# Substitutions in an antibody Fv against MobA

The target is molybdopterin-guanine dinucleotide biosynthesis protein MobA from Anaerolinea sp. The site is a helical surface that mixes charged and hydrophobic side chains.

Target sequence: MTAQRPETAVTFNEWLERLAALLPGDSPNAATPREQAAILDLARVAAHTSERIAAPISAFLVGVAYASLPPDKRAEQIGELVRTLEQESLA

Starting Fv: VH: QVQLVESGPGRVKPSQTLSLTCTVSGDSINILGSSWNWIRQPAGKELEWIGRIFFGERINYNPSLKSRVTISVDRSKNEFSLTLNSVTAADTAVYFCGRSNFLLDDEYWGQGTLVTVSS VL: AIQMTQSPSTLSASVGDRVTITCRASQDVFKGFAWYQQKPGKAPKLLIYDIDSLQSGVPTRFSGSGSGTEFTLTISSLQPDDFASYYCQQDRLIITFGRGTKVEIK

Backbone model:
Amino acid sequence: MTAQRPETAVTFNEWLERLAALLPGDSPNAATPREQAAILDLARVAAHTSERIAAPISAFLVGVAYASLPPDKRAEQIGELVRTLEQESLA
Amino acid sequence: QVQLVESGPGRVKPSQTLSLTCTVSGDSINILGSSWNWIRQPAGKELEWIGRIFFGERINYNPSLKSRVTISVDRSKNEFSLTLNSVTAADTAVYFCGRSNFLLDDEYWGQGTLVTVSS
Amino acid sequence: AIQMTQSPSTLSASVGDRVTITCRASQDVFKGFAWYQQKPGKAPKLLIYDIDSLQSGVPTRFSGSGSGTEFTLTISSLQPDDFASYYCQQDRLIITFGRGTKVEIK
Repeated sequence: MTAQRPETAVTFNEWLERLAALLPGDSPNAATPREQAAILDLARVAAHTSERIAAPISAFLVGVAYASLPPDKRAEQIGELVRTLEQESLA
Repeated sequence: QVQLVESGPGRVKPSQTLSLTCTVSGDSINILGSSWNWIRQPAGKELEWIGRIFFGERINYNPSLKSRVTISVDRSKNEFSLTLNSVTAADTAVYFCGRSNFLLDDEYWGQGTLVTVSS
Repeated sequence: AIQMTQSPSTLSASVGDRVTITCRASQDVFKGFAWYQQKPGKAPKLLIYDIDSLQSGVPTRFSGSGSGTEFTLTISSLQPDDFASYYCQQDRLIITFGRGTKVEIK
């Protein structure tokens, strides 16, 4: 018998659904799997370059900056930003 | 309980291709925040990181090996793999696979597998 | 590439001694810095991540400190189990290890 998680927290997907239902409009559905991957890549770079608190702030900034792009383009732009940040770390 | 196990041939001839597989059990290779690493260590020498693949399939390679290395994932088998082309005796080492998770702050290593490059 | 200069390469000590190992990075590594322990024939074991965070299950006699380019691993009172090799690691983009410090019994 596999043990359940000991805490009673909602799952990641349940949390995102609850949050989305409280936001205005019809929204969506931002945070597609591609976007989640790109945001987590950015979060890791931010945390390693600065502090863990930089991760959520960076995610917010790119969310605002790329708000008008389609989800796949947003994921792509965040990925390009990650590569730029990593190259600057190497310089 | 998360376990990583390296498998592959223990001997490879010079100029051939070294191929290793890391089999992951006790957790999904798709877990958010994860990176999946290959590291090697020649006998009596320092550790050398080869590269990693993130859960989103972004890859970082050690620049000194990048021209010869491929890392890939097989999500259906819960495995990730290393291919190193054109091997020489300098590639003889113990090869480790590893998992780090930036969200969970955990790290797991396989026990390592010796690969000898000889005629 | 970021070079890691670890010292000393070998250190002789007795049980109960305070042991200090240092590592210098050629560039600022921010929070991407860790310490590993390795015993012969075994995989490395993570001791300290994010410069000074103790990994779960690691004894509190191990501590990490430093910032920017200079970092220190301290073992406050060396125990028999602590005779091993120690490696620093940076992880800004690519991973680089120090050459290691072998801690031997005096």

None of these antibodies has been made or tested, so all structures and binding effects are predictions. Numbering is sequential along each chain. Antibody residues are marked heavy or light, and unmarked residues belong to the target. Each variant is built from and compared with the parent sequence, the best design so far.

## Heavy F to Y at position 102 and D to S at 105; light F to Y at 30

Heavy F102 rests against A43 and R44, heavy D105 forms a salt bridge with target R52, and light F30 touches T49. With these substitutions, the Fv is predicted to bind less strongly. No reliable pose emerges to show which is responsible.

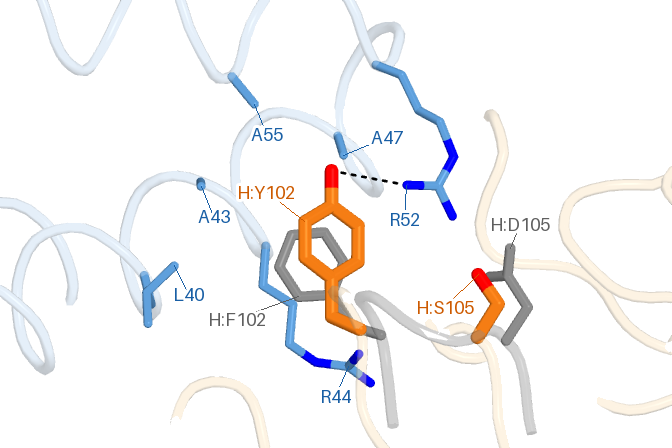
Heavy F to Y at 102 and D to S at 105 near L40, A43, R44 and target R52, with old side chains gray, new ones orange and target residues blue. Here and below, any dashes link polar atoms that lie close in one sampled model; the text goes by what most predictions agree on, which may be fewer bonds.

## Heavy F to H at position 55; light G to W at 32 and I to L at 94

Heavy F55 contacts A37, light G32 grazes H48, and light I94 has no lasting contact. With all three replaced, predicted binding improves, and this becomes the parent sequence.

Light W32 lies against A47, H48 and target R52, hydrogen-bonding to the backbone of A47 and H48. Light L94 reaches L90, while heavy H55 stays on A37. The pose shifts, and heavy D105 loses its salt bridge. Tryptophan plausibly fills space that glycine leaves empty, though its contribution is not isolated.

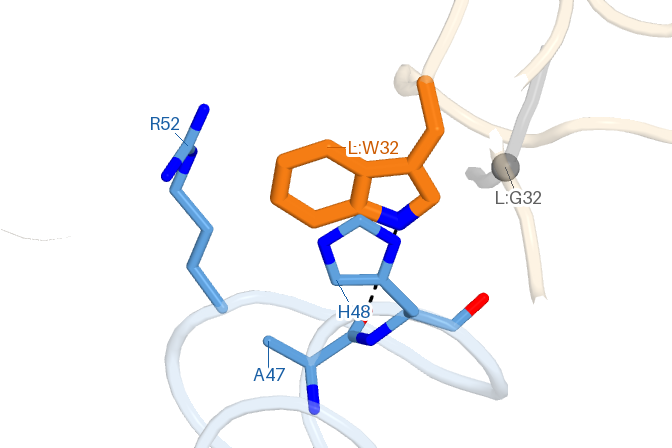
Light G to W at 32 near A47, H48 and target R52.

## Heavy S to E at position 35

Heavy S35, in CDR-H1, makes no steady contact. In the model, the glutamate variant engages the target more strongly than the parent sequence, and it is carried forward. The longer, negative side chain reaches R44 and forms a salt bridge, the likely source of the gain.

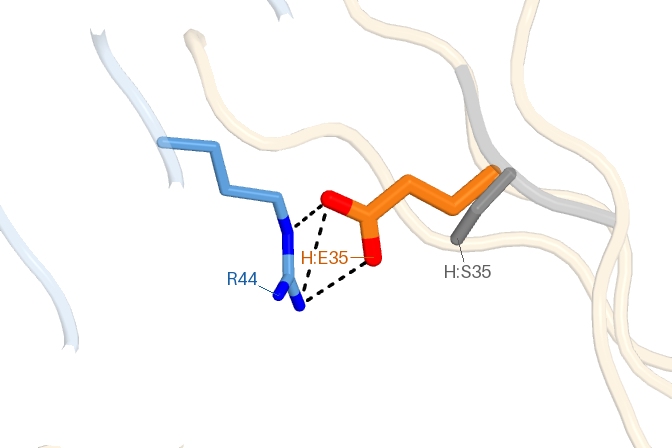
Heavy S to E at 35 beside R44.

## Heavy G to R at position 33 and N to L at 60; light L to I at 93

Heavy G33 brushes L40, heavy N60 hydrogen-bonds to E86, and light L93 contacts T49 and L90. The computed effect of replacing them is strongly unfavorable for binding. Without a dependable pose, the cause remains open.

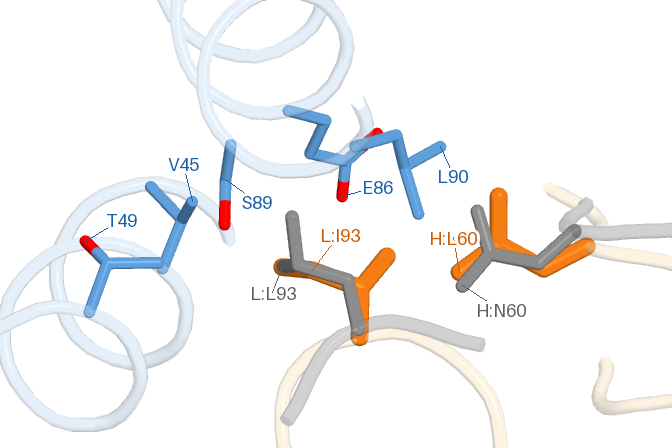
Light L to I at 93 and heavy N to L at 60 near T49, E86 and L90.

## Light L to T at position 93

Light L93, in CDR-L3, sits against T49 and L90. Calculations indicate that threonine disfavors complex formation. It only skims S89 and L90, and neighboring light R92 loses its backbone hydrogen bond to H48. This patch seems to suit leucine's hydrophobic reach.

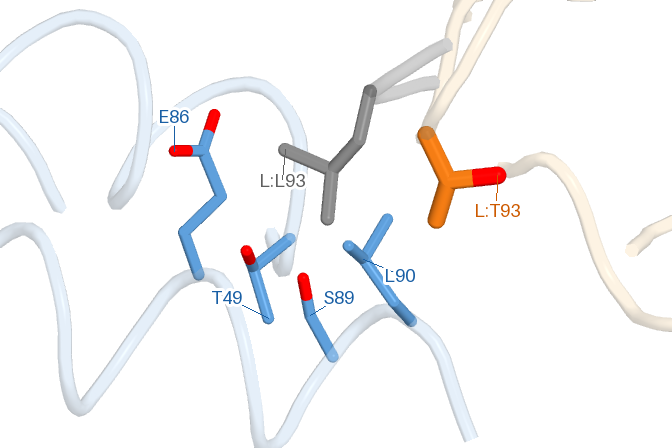
Light L to T at 93 near T49, S89 and L90.

## Heavy E to Y at position 35

Heavy E35 pairs with R44. Introduced here, tyrosine is a large predicted setback for binding. It touches R44 and hydrogen-bonds to D41, but the salt bridge is gone and heavy F54 leaves R44. Lost charge and added bulk probably both matter.

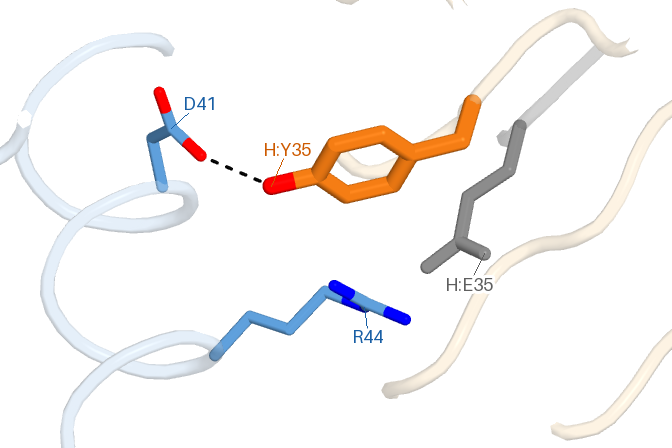
Heavy E to Y at 35 near D41 and R44.

## Light F to G at position 30

Light F30, in CDR-L1, lies on T49 and S50. If it becomes glycine, the Fv is expected to bind more strongly, and the substitution joins the parent sequence. Glycine has no steady target contact, so contacts do not explain the gain. Added loop freedom is one possibility.

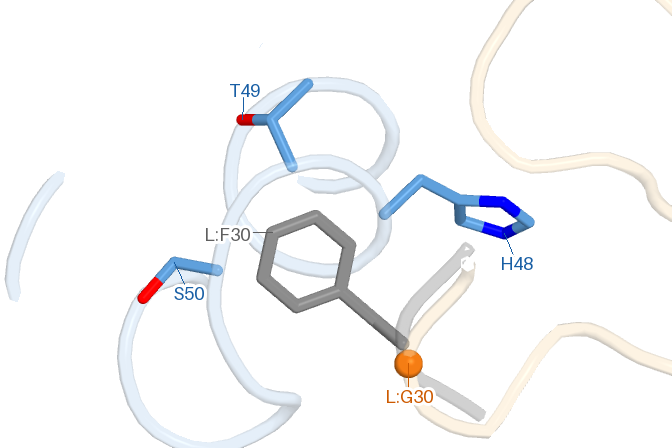
Light F to G at 30 near H48, T49 and S50.

## Heavy R to G at position 58

Heavy R58, in CDR-H2, forms salt bridges with D41 and E86 and touches V82. With glycine, modelled binding weakens sharply. The position now offers only a backbone hydrogen bond to D41, the pose shifts, and heavy E35 loses R44. Arginine appears to anchor the Fv between the target's acids.

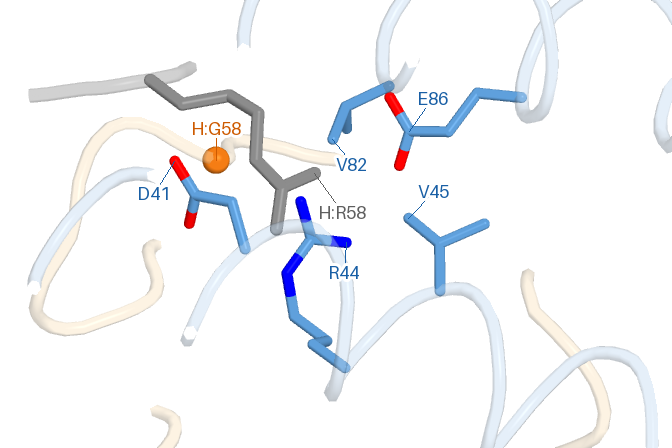
Heavy R to G at 58 near D41, V82 and E86.

## Heavy F to Y at position 54; light D to S at 50 and R to N at 92

Heavy F54 leans on R44, light D50 pairs with target R52, and light R92 hydrogen-bonds to H48 and T49. This variant is predicted to engage the target far less strongly than the parent sequence. Its pose is too uncertain to apportion the loss.

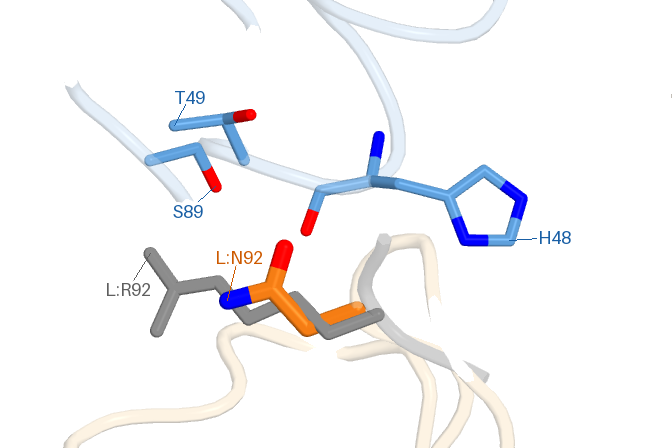
Light R to N at 92 near H48, T49 and S89.

## Heavy R to K at position 52 and F to L at 102; light D to N at 50

Heavy R52 sits near the like-charged R44, heavy F102 covers A43, R44 and A47, and light D50 pairs with target R52. The predicted effect is unfavorable for binding.

Lysine keeps the like charge, leucine trades A43 and A47 for L40, and asparagine hardly reaches target R52. The missing salt bridge or the missing ring could account for the decline.

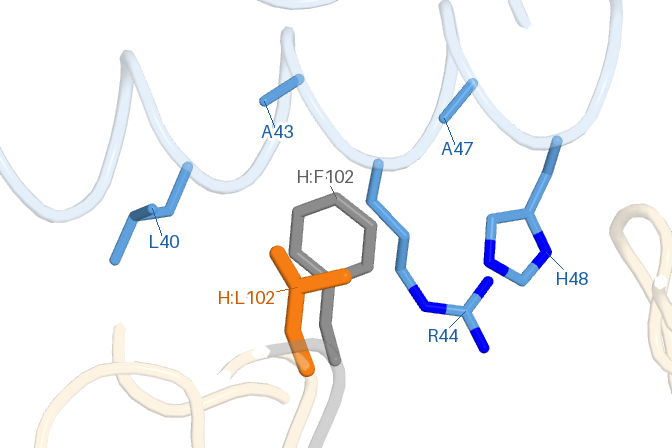
Heavy F to L at 102 near L40, A43, R44 and A47.

## Heavy R to F at position 58

Heavy R58 bridges D41 and E86. Calculations indicate that phenylalanine strongly disfavors complex formation. The ring touches D41, V45, V82, R83 and E86 but, like glycine, forms no salt bridge. Broad packing apparently cannot replace positive charge here.

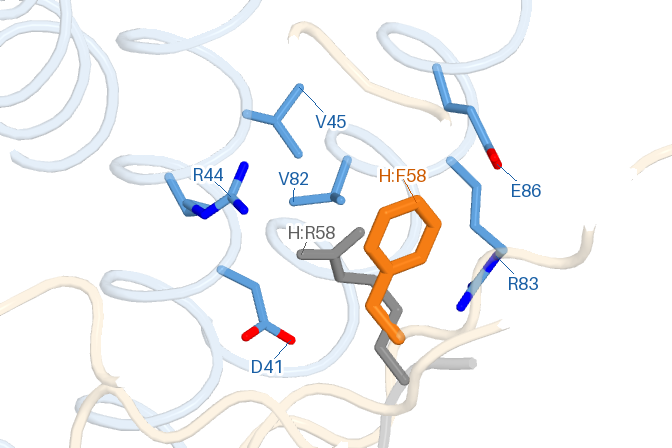
Heavy R to F at 58 near D41, V45, V82, R83 and E86.

## Heavy E to W at position 35

Heavy E35 offsets the charge of R44. Tryptophan in its place is a large setback for computed binding. It touches R44, but heavy F54 leaves that residue and light D91 loses its salt bridge to it. As with tyrosine, a bulky neutral ring seems to disrupt the group around R44.

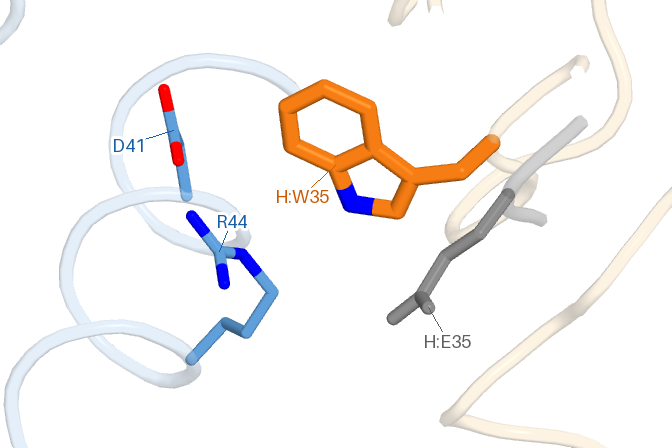
Heavy E to W at 35 near D41 and R44.

## Heavy G to P at position 56

Heavy G56, in CDR-H2, just brushes A37. If it becomes proline, the Fv is predicted to bind far less strongly. Proline has no steady target contact, which explains little. Its restricted backbone may not fit a loop shape that glycine allows.

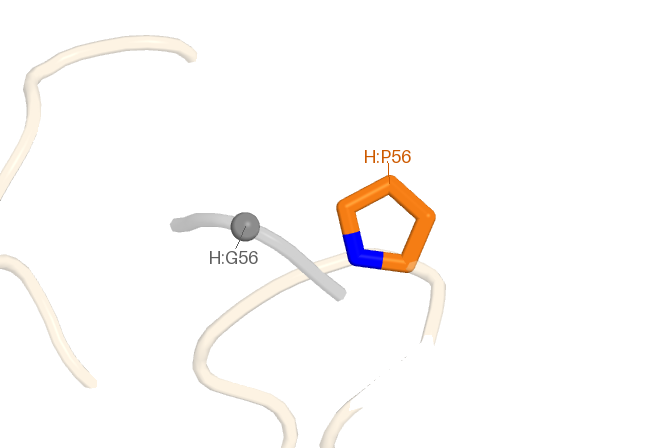
Heavy G to P at 56, with the old binder laid onto the new pose and no target residue close enough to draw.

## Light R to D at position 92

Light R92 hydrogen-bonds through its backbone to H48, and also lies against T49 and bonds to that residue's backbone. With aspartate, predicted binding weakens greatly. Only glancing contacts remain at this position, the pose shifts, and heavy E35 loses its salt bridge. Arginine's reach probably helps hold the Fv in register.

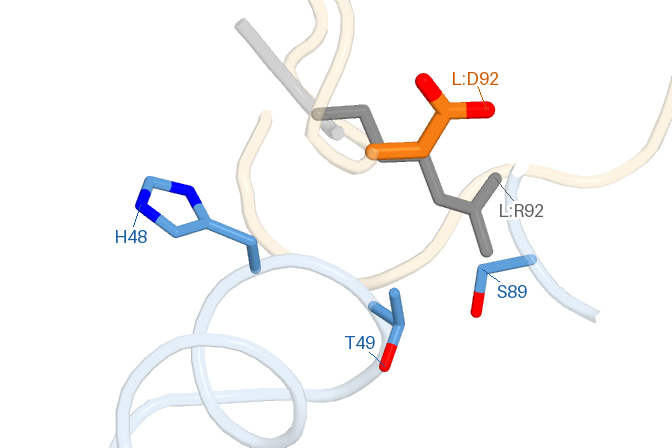
Light R to D at 92 near H48, T49 and S89.

## Heavy N to G at position 60

Heavy N60 hydrogen-bonds to E86. In the model, the glycine variant engages the target less strongly than the parent sequence. Glycine makes no lasting contact, so the lost bond is the likely cause.

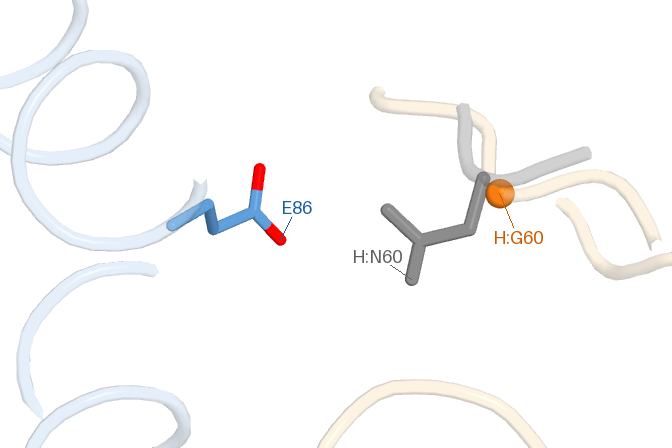
Heavy N to G at 60 beside E86.

## Heavy H to F at position 55; light G to F at 30 and W to G at 32

Heavy H55 grazes A37, light G30 has no steady contact, and light W32 contacts A47, H48 and target R52. Restoring the starting residues has a strongly unfavorable predicted effect on binding.

The phenylalanines regain A37 and T49, while light G32 scarcely meets H48. The pose shifts, and heavy N60 loses E86. This fits an important role for tryptophan, although the other reversions may contribute.

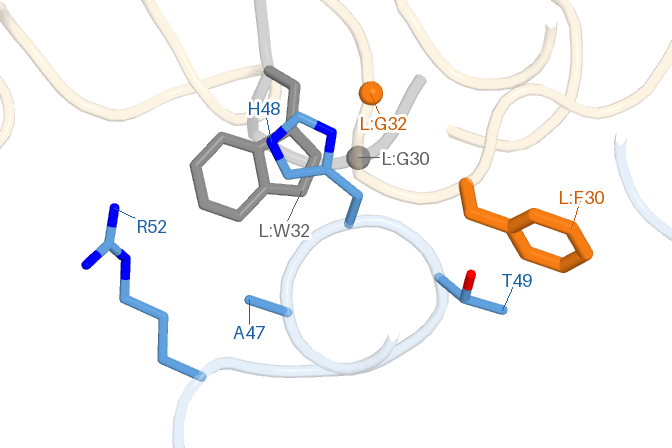
Light W to G at 32 and G to F at 30 near A47, H48, T49 and target R52.

## Heavy R to D at position 52

Heavy R52 places a positive charge near R44. Calculations indicate that aspartate strongly disfavors complex formation. It does form a salt bridge with R44, but the pose shifts, separating heavy N60 from E86, heavy R58 from V82 and heavy L103 from L40. Relieving the local repulsion apparently costs more elsewhere.

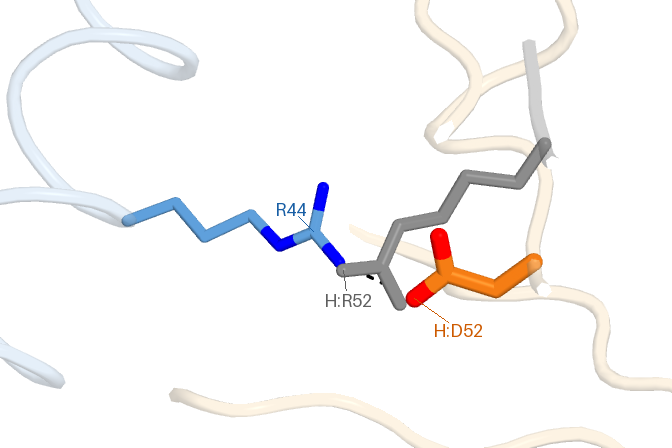
Heavy R to D at 52 beside R44.

## Heavy G to Y at position 56

Heavy G56 lies at the edge of contact with A37. Introduced here, tyrosine is a predicted setback for binding, even though it settles against R34 and A37. Together with proline, this suggests that the loop benefits from glycine's backbone freedom.

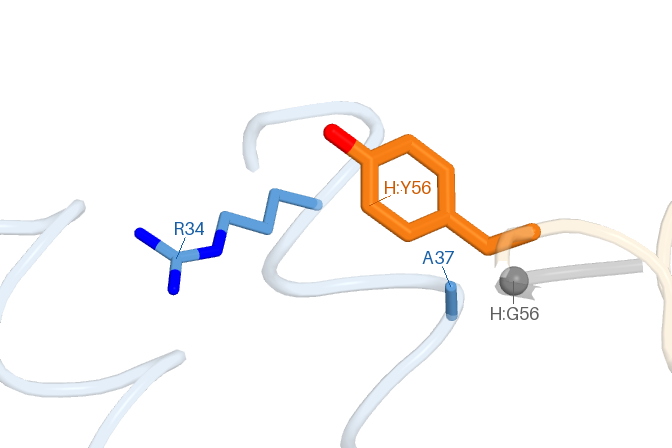
Heavy G to Y at 56 near R34 and A37.

## The final design

The best design carries heavy S to E at position 35 and F to H at 55, with light F to G at 30, G to W at 32 and I to L at 94. Its predicted binding is far better than that of the starting Fv, and its interface is modelled with moderate confidence.

Final Fv: VH: QVQLVESGPGRVKPSQTLSLTCTVSGDSINILGSEWNWIRQPAGKELEWIGRIFHGERINYNPSLKSRVTISVDRSKNEFSLTLNSVTAADTAVYFCGRSNFLLDDEYWGQGTLVTVSS VL: AIQMTQSPSTLSASVGDRVTITCRASQDVGKWFAWYQQKPGKAPKLLIYDIDSLQSGVPTRFSGSGSGTEFTLTISSLQPDDFASYYCQQDRLLITFGRGTKVEIK

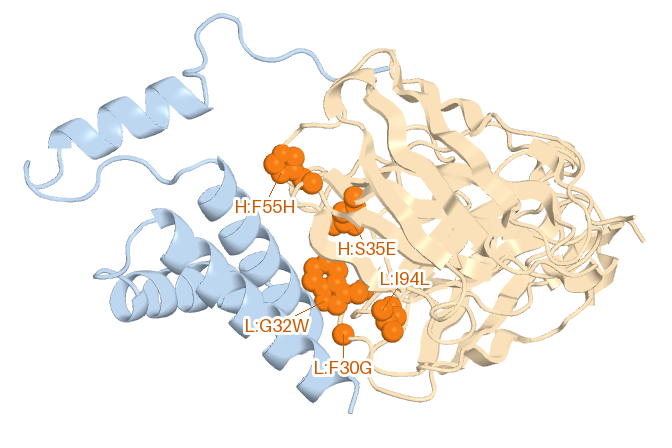
The final complex, with the target pale blue, the binder pale orange and side chains that differ from the start as orange spheres.

## What this target wants from a binder

The predictions favor matched charges: glutamate at heavy 35 for R44, and arginine at heavy 58 for D41 and E86, supported by a hydrogen bond from heavy N60. Light D91 and light D50 pair with target R44 and R52, and heavy F54 and F102 set aromatic rings against R44, though none of these four is varied alone.

Around A47, H48, T49 and L90, the models favor light R92, hydrophobic light L93 and, with less certain individual credit, light W32 and light L94. Glycine is preferred at light 30 and heavy 56.

The predictions argue against bulky rings at heavy 35, removing the charge at heavy 58, and aspartate at heavy 52 or light 92. A new contact seems to help only when it outweighs what it disturbs.